# Substitutions in an antibody Fv against a DUF2188 domain-containing protein

The binder covers a helix rich in basic side chains, together with neighbouring strand and loop residues, on a DUF2188 domain-containing protein from Actinomycetes. All structures and binding effects described here are computed, not measured.

Target: MEGDVETLYENQLWKNRVEGHQRAANTAKSRAEAVKTGRHMAKARRSVHTVRAEDGTVASRDDYRTSRRGVPLPLE

Starting Fv: VH: EVQLQQSGPELVKPGASVKISCKASGYTFTTHEINWMKQSPEKSLEWIGEIDPKDGKTTDNQKFKAKATLTVDKSSSTAYMQLKSLTSEDSAVYYCARLLDGYWGQGTSVTVSS VL: DIVLTQSPASLAVSLGQRATISCRASESLLKAGVNFLQWYQQKPGQPPKVLIYAASKLESGVPARFSGSGSGTDFSLNIHPVEEDDIAMYFCQQDVSEPDTFGGGTKLEIK

The predicted pose of the binder on its target:
């Protein structure tokens, strides 16, 4: 969905990308930092946060559209 | 619903070790990091570190690196923190949490007395 | 490490009045357009409870009389009107940079 946040690993960097925007919003060297940043972005935007593993598979999905503490969504 | 259940209070002697458990329920254990915090009467909350339950990788506050060891057991959905070489300065309430989403354990009191 | 300095250390406020608690960071907490600053309430014998995240966003189930403001290095928690249920310790916390750090706390009392 537009506005959703995705945390992913690309070109040896962890990145946060907003759906509907093409450039990455930010980067980090560690997964932990990127996930933290991405989750705060999704909470502030009231959107879904998807975290991908290094291999591209979905590791977690949390829905902040209706609950600020998040609702876990199916991984796919 | 999401719950983090910690082990009970510990009364121990100086020089001993203690292992605090944090059992997670209400979600898939491997999807979110577990954070550990210390709260002593003389100090505010201090972040000890976090552990990714999927692979056991930790990010540690350097202040606690020699004191605390974080582990997980995926089969029991339980995170652990071991504190070693205890002194009276380690007497505190210790919390586990999914910090970013505000799910905290109830706390484990550790009292080190001679 | 980012130091969070809270003021005042204690505050006594009449019921129905306004309480304002300050948190100042030694470095900017702004990253990716978001301030990585939370406000917590802690009552005796309980774990901390998040009130405000991202400096100004109200957590689910938290009364609207709590509000947060500020950006960068200077932040405030505002409680208006103060009620008896608000007697607690209040902490700010940052997670923009590891290690995560907390403010020294502010004790709110009713006078």
């Amino acid at each position: 969905m537009e506005g959703d946040v995705e945390t992913l690993y690309e070109n040896q960097l962890w990145k946060n990308r907003v759906e509907g925007h093409q450039r990455a919003a930010n980067t980090a060297k560690s997964r932990a930092e990127a996930v933290k940043t991405g989750r705060h972005m999704a909470k502030a935007r009231r959107s879904v946060h998807t975290v991908r593993a290094e291999d591209g598979t979905v590791a977690s999905r949390d829905d902040y559209r209706t609950s600020r503490r998040g609702v876990p969504l199916p991984l796919e | 619903e999401v719950q983090l259940q910690q082990s009970g209070p510990e009364l121990v002697k100086p020089g001993a070790s203690v292992k605090i458990s944090c059992k997670a329920s209400g979600y898939t254990f491997t999807t979110h990091e577990i954070n550990w915090m210390k709260q002593s009467p003389e100090k505010s909350l201090e972040w000890i570190g976090e552990i990714d339950p999927k692979d056991g990788k930790t990010t540690d506050n350097q202040k606690f690196k020699a004191k605390a060891t974080l582990t997980v057991d995926k089969s029991s959905s339980t995170a652990y923190m071991q504190l070693k070489s205890l002194t009276s300065e380690d007497s505190a309430v210790y919390y586990c949490a999914r910090l970013l989403d505000g799910y905290w354990g109830q706390g484990t009191s550790v009292t080190v007395s001679s | 490490d980012i130091v969070l300095t809270q003021s005042p250390a204690s505050l006594a406020v009449s019921l129905g009045q306004r309480a304002t608690i300050s948190c100042r960071a030694s470095e900017s907490l702004l990253k990716a357009g978001v301030n990585f600053l939370q406000w917590y309430q802690q009552k005796p014998g309980q774990p901390p409870k998040v009130l405000i995240y991202a400096a100004s966003k109200l957590e689910s189930g938290v009364p609207a009389r709590f509000s947060g403001s500020g950006s960068g290095t200077d932040f405030s928690l505002n409680i208006h009107p103060v009620e008896e249920d608000d007697i607690a310790m209040y902490f700010c916390q940052q997670d923009v940079s590891e290690p995560d750090t907390f403010g020294g706390g502010t004790k709110l009392e009713i006078k």

Numbering is sequential along each chain. Binder residues are marked HC (heavy chain) or LC (light chain); unmarked residues belong to the target. Each candidate is compared with the parent sequence, the best design so far.

## HC Glu33 to Tyr, LC Glu59 to Tyr

Tyrosine replaces HC Glu33, which forms a salt bridge with target Arg31, and LC Glu59, which grazes Arg68 and Arg69. Predicted affinity is lower, and the parent sequence stays. No reliable complex emerges, but removing acids near arginines plausibly costs electrostatic attraction.

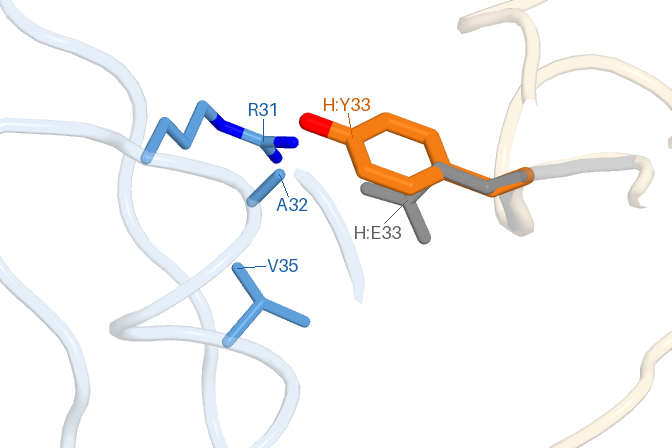
HC Glu33 to Tyr is overlaid on the parent pose, with the old side chain gray, the new one orange, and target Arg31, Ala32 and Val35 blue. Each close-up shows one of several predicted models, with close polar atoms joined by dashes; the text follows the consensus of the predictions, so the two can differ.

## LC Phe36 to Asn, LC Leu58 to Gln

LC Phe36 rests against target Thr37 and His40, while LC Leu58 makes a backbone hydrogen bond with Arg68. With amides at both positions, computed binding is about unchanged, and the parent sequence is kept. The binder sits differently: LC Asn36 brushes Ala44, and LC Gln58 has no lasting contact. The new orientation may compensate for the losses.

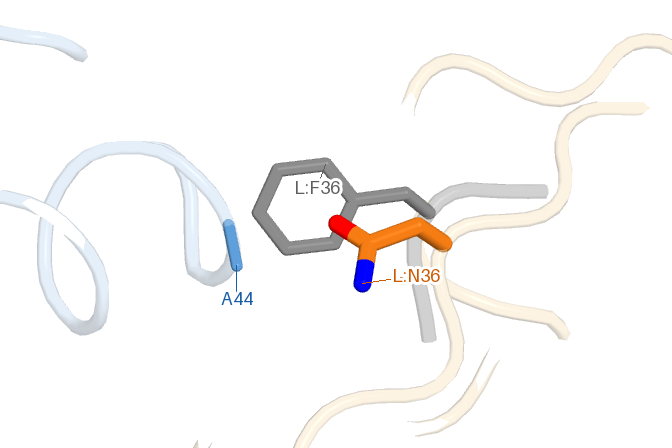
LC Phe36 to Asn appears near target Ala44, with the old binder overlaid on the new pose.

## HC Glu33 to Gln, LC Phe36 to Leu

This candidate neutralizes an acid paired with target Arg31 and replaces the ring against Thr37 and His40. It is predicted to bind much more weakly and is dropped. Its placement is uncertain, so lost charge, reduced packing or both could be responsible.

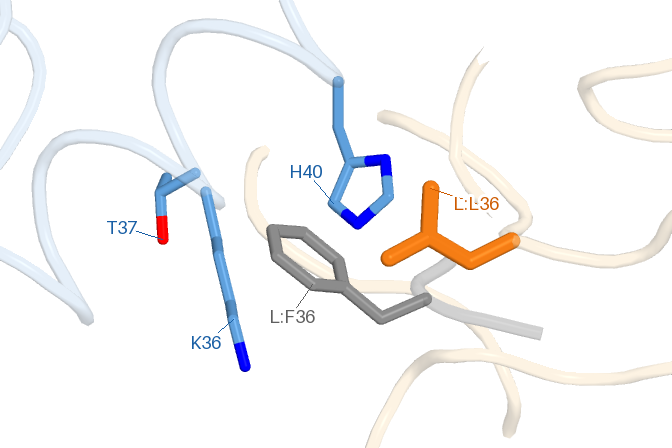
LC Phe36 to Leu is shown with target Lys36, Thr37 and His40.

## HC Arg98 to Lys, HC Tyr103 to Phe

Both substitutions in CDR-H3 are conservative. HC Arg98 has no persistent target contact, and HC Tyr103 lies against Arg69. Computed binding goes down, so neither is kept. There is no dependable pose to explain this, although either change might alter the loop's shape.

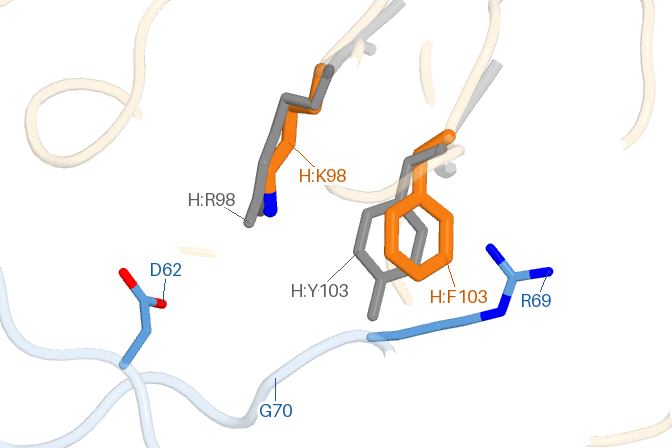
HC Tyr103 to Phe and HC Arg98 to Lys appear with target Asp62, Arg69 and Gly70.

## HC Lys54 to Tyr, HC Asp55 to Asn, HC Gly102 to Asn

HC Lys54 just reaches target Ala59, HC Asp55 has no stable target partner, and HC Gly102 makes a backbone hydrogen bond with Arg69. Predicted affinity increases, and this candidate becomes the parent sequence. HC Tyr54 packs against Ala53 and Ala59, HC Asn55 stays out of contact, and HC Asn102 keeps the backbone bond. A ring covering small nonpolar side chains is a plausible source of the gain, though its effect is not isolated.

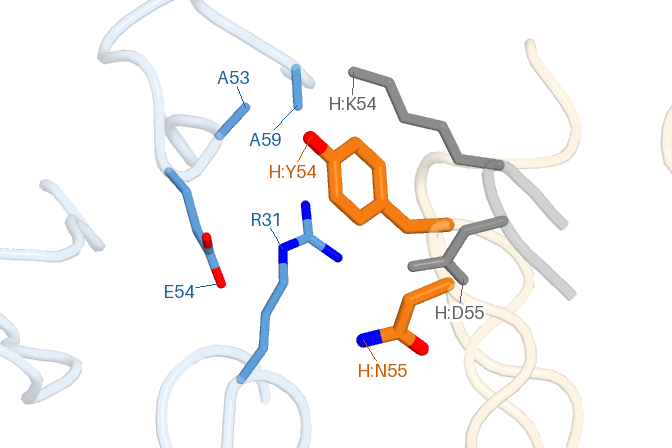
HC Lys54 to Tyr and HC Asp55 to Asn are drawn with target Arg31, Ala53, Glu54 and Ala59.

## HC Asp52 to Leu, HC Tyr103 to His

Leucine replaces an aspartate that bridges to target Arg31, and histidine replaces the ring against Arg69. Predicted affinity decreases sharply, and the pair is discarded. The complex cannot be modelled confidently, but leucine cannot form a salt bridge, and histidine offers less packing surface.

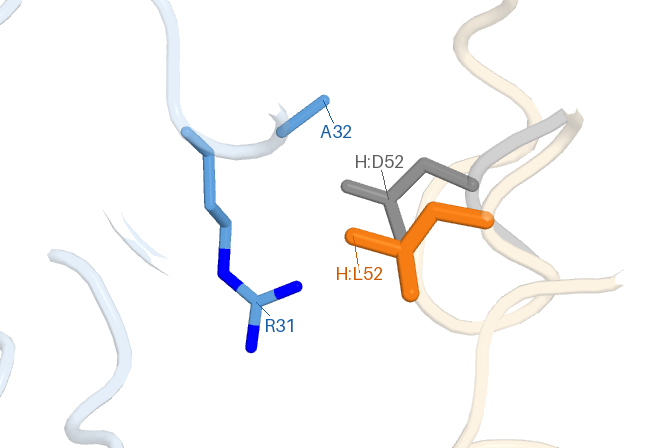
HC Asp52 to Leu is overlaid on the parent pose beside target Arg31 and Ala32.

## LC Phe36 to Leu, LC Tyr53 to Glu, LC Asp95 to Glu

LC Phe36 covers target Thr37 and His40, and LC Tyr53 lies against Lys43 and Arg68. LC Asp95 contacts Lys36 and His40, hydrogen bonding to the latter. Together the substitutions are expected to hurt and are not retained.

LC Glu53 gains salt bridges with Lys43 and Arg68, and HC Glu50 gains one with Lys36. However, LC Leu36 loses Thr37, LC Glu95 only skims His40, and HC Leu100 no longer packs on that histidine. Added charge pairs apparently fail to offset a poorer fit around His40.

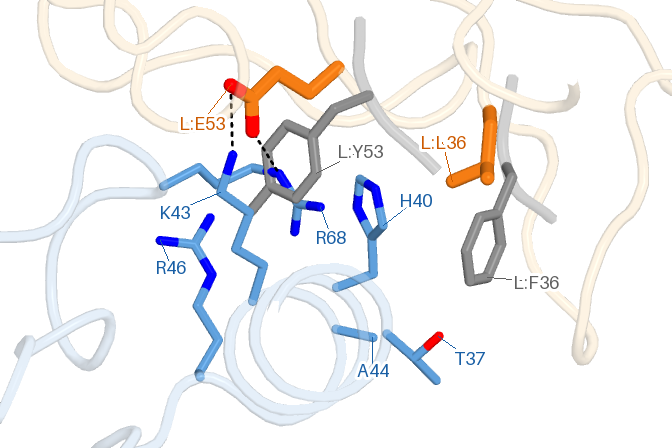
LC Tyr53 to Glu and LC Phe36 to Leu appear with target Thr37, His40, Lys43 and Arg68.

## LC Lys31 to Leu, LC Glu59 to Asp

LC Lys31 forms a salt bridge with target Glu33 and a hydrogen bond with Thr37. In the current parent sequence, LC Glu59 pairs with Arg69. Computed binding goes down steeply, and the candidate is set aside. Its pose is unresolved, but leucine cannot make lysine's polar interactions, and the shorter aspartate may not reach its partner.

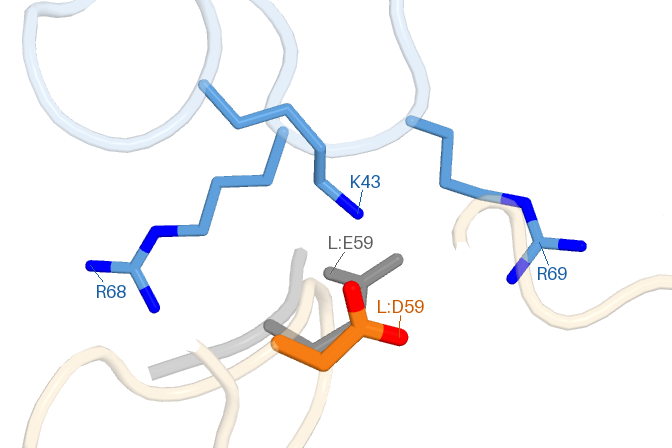
LC Glu59 to Asp is shown with target Lys43, Arg68 and Arg69.

## HC Glu33 to Tyr, LC Tyr53 to Trp, LC Leu58 to Thr

HC Glu33 now only grazes target Val35 and Arg39. LC Tyr53 packs against Lys43 and Arg68, and LC Leu58 has its backbone bond to Arg68. Predicted affinity is far lower, leaving the parent sequence in place. Larger rings may crowd the interface, although no trustworthy structure shows this.

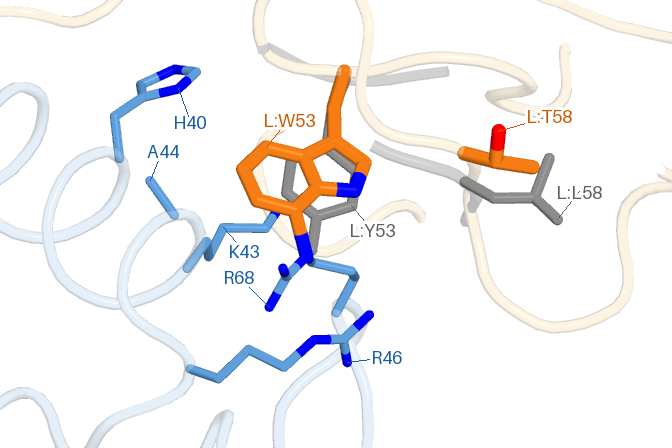
LC Tyr53 to Trp and LC Leu58 to Thr are drawn with target His40, Lys43, Ala44, Arg46 and Arg68.

## HC Phe29 to Ile, LC Ser56 to Thr

Neither original residue touches the target consistently. The candidate is predicted to bind more tightly, and both substitutions carry forward. The new residues also lack steady contacts, and LC Glu98 loses its salt bridge with Lys36, so the contacts do not explain the gain.

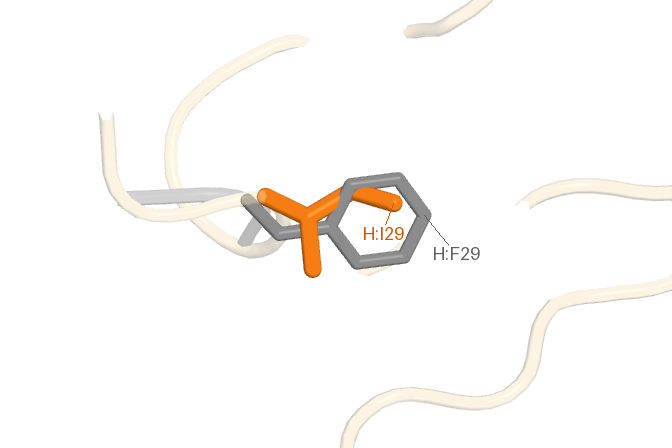
HC Phe29 to Ile has no target residue close enough to draw.

## HC Tyr54 to Lys, HC Asn102 to Gln

Lysine returns in place of HC Tyr54, now resting on target Arg31 and Ala53. Glutamine replaces HC Asn102, which has the backbone bond to Arg69. The pair is expected to hurt greatly and is rejected. No clear binding mode emerges. Lost ring packing may contribute, but the starting design docks with lysine here, so the longer glutamine may matter too.

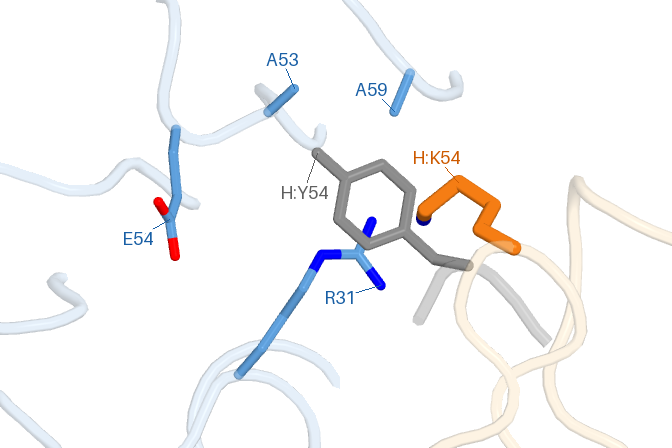
HC Tyr54 to Lys is overlaid on the parent pose near target Arg31, Ala53, Glu54 and Ala59.

## LC Gln38 to Leu, LC Lys57 to Ser

LC Gln38 lightly touches target His40, and LC Lys57 packs against Ala44. Predicted affinity decreases, so the parent sequence stands. LC Leu38 still grazes His40, while LC Ser57 leaves Ala44 and merely brushes Arg68. HC Asp101 also loses packing against Tyr64. Reduced surface contact is a likely cause.

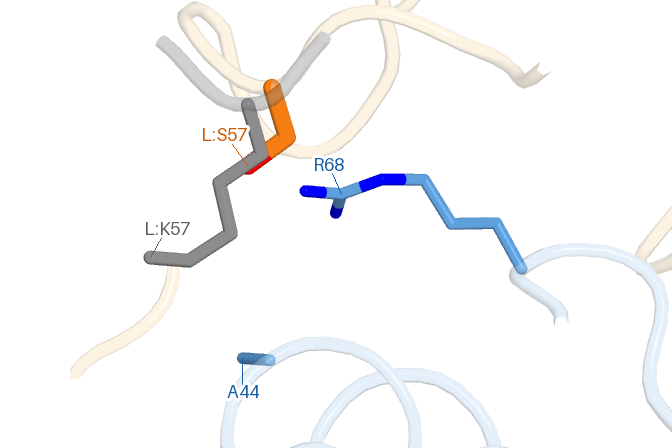
LC Lys57 to Ser appears with target Ala44 and Arg68.

## HC Asp101 to Ser, HC Tyr103 to Ser

HC Asp101 bridges to target Lys43 and both packs and hydrogen bonds with Tyr64 and Arg69. HC Tyr103 also rests on Arg69. With serine at both positions, the Fv is predicted to bind more weakly and is not adopted. HC Ser101 scarcely reaches Arg69, HC Ser103 loses contact, and HC Asn102 loses its backbone bond. New polar contacts elsewhere seem insufficient to replace this hold on the target's loop.

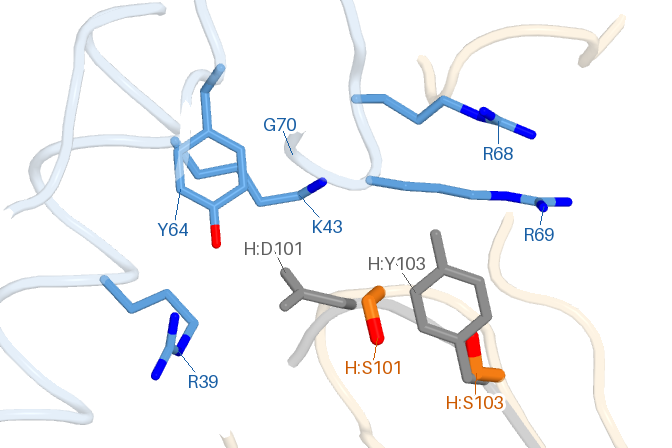
HC Asp101 to Ser and HC Tyr103 to Ser are shown with target Arg39, Lys43, Tyr64 and Arg69.

## HC Glu50 to Gln, HC Leu100 to Ile

HC Glu50 skims target Ala32 and Lys36. HC Leu100 sits against Lys36, Arg39 and His40, with a backbone hydrogen bond to Lys43. Computed binding goes up, making this the parent sequence.

Both new residues keep the old contacts. Elsewhere, HC His32 gains a hydrogen bond to Arg39, LC Glu59 replaces HC Asp101 as the partner of Lys43, and LC Glu98 regains Lys36, while LC Tyr53 loses a hydrogen bond to Arg68. A subtle resettling along the helix may explain the gain, which cannot be assigned to either substitution alone.

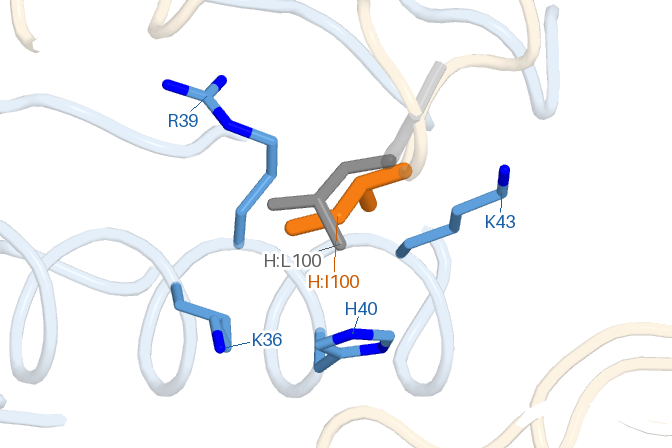
HC Leu100 to Ile is drawn with target Lys36, Arg39, His40 and Lys43.

## HC Tyr54 to Lys, LC Tyr53 to Phe, LC Leu58 to Lys

HC Tyr54 covers target Arg31, Ala53 and Ala59. LC Tyr53 lies against Lys43 and Arg68, and LC Leu58 makes its backbone bond to Arg68. Predicted affinity is lower, and none is kept. LC Phe53 preserves the packing, but HC Lys54 only grazes Ala59, and LC Lys58 loses the backbone bond. These losses, with positive charge added near arginines, probably outweigh a restored salt bridge from HC Glu33 to Arg31.

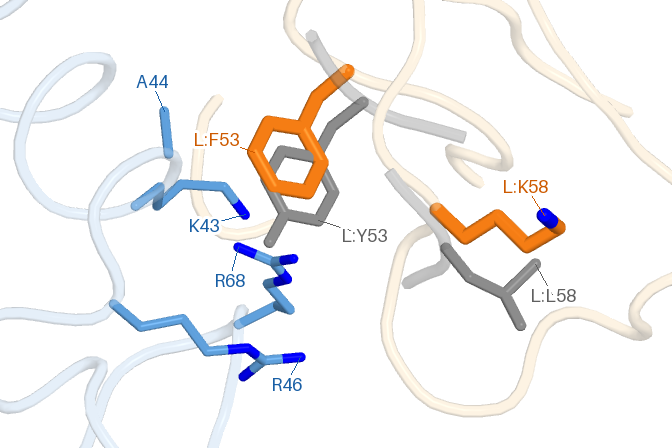
LC Tyr53 to Phe and LC Leu58 to Lys appear with target Lys43, Ala44, Arg46 and Arg68.

## The final design and what the target favors

The best design combines HC Phe29 to Ile, HC Glu50 to Gln, HC Lys54 to Tyr, HC Asp55 to Asn, HC Leu100 to Ile, HC Gly102 to Asn and LC Ser56 to Thr. Its predicted affinity is much higher than the starting Fv's, and its interface is modelled with confidence.

Final Fv: VH: EVQLQQSGPELVKPGASVKISCKASGYTITTHEINWMKQSPEKSLEWIGQIDPYNGKTTDNQKFKAKATLTVDKSSSTAYMQLKSLTSEDSAVYYCARLIDNYWGQGTSVTVSS VL: DIVLTQSPASLAVSLGQRATISCRASESLLKAGVNFLQWYQQKPGQPPKVLIYAATKLESGVPARFSGSGSGTDFSLNIHPVEEDDIAMYFCQQDVSEPDTFGGGTKLEIK

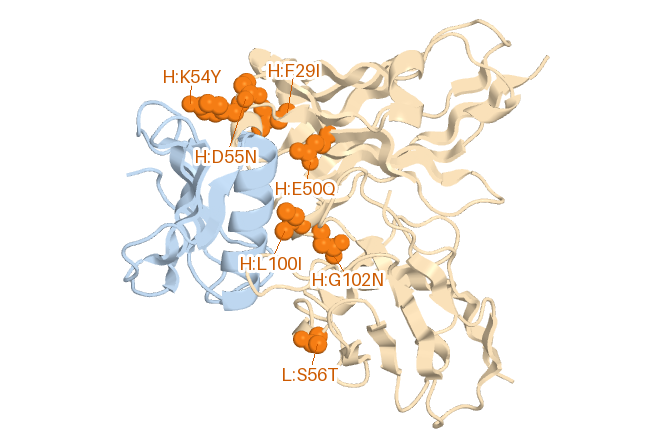
The final complex shows the target in pale blue, the binder in pale orange and the substituted side chains as orange spheres.

The predictions favor acids facing this basic surface: HC Asp52 at Arg31, LC Glu98 and LC Asp100 at Lys36, and LC Glu59 at Lys43. LC Lys31 supplies the opposite charge for target Glu33. Around His40 they favor a close fit from aliphatic HC Ile100, aromatic LC Phe36 and the short acid LC Asp95, although a differently posed candidate does about as well without that ring. Rings at HC Tyr54, HC Tyr103 and LC Tyr53 lie against long basic side chains, while HC Asp101 and HC Asn102 hold the Arg69 loop through hydrogen bonds.

Because every candidate combines substitutions, these individual roles remain inferences. Overall, the predictions disfavor replacing paired charges with nonpolar residues, shrinking side chains that pack against the target, placing lysines near its arginines, and adding salt bridges at the expense of the fit around His40.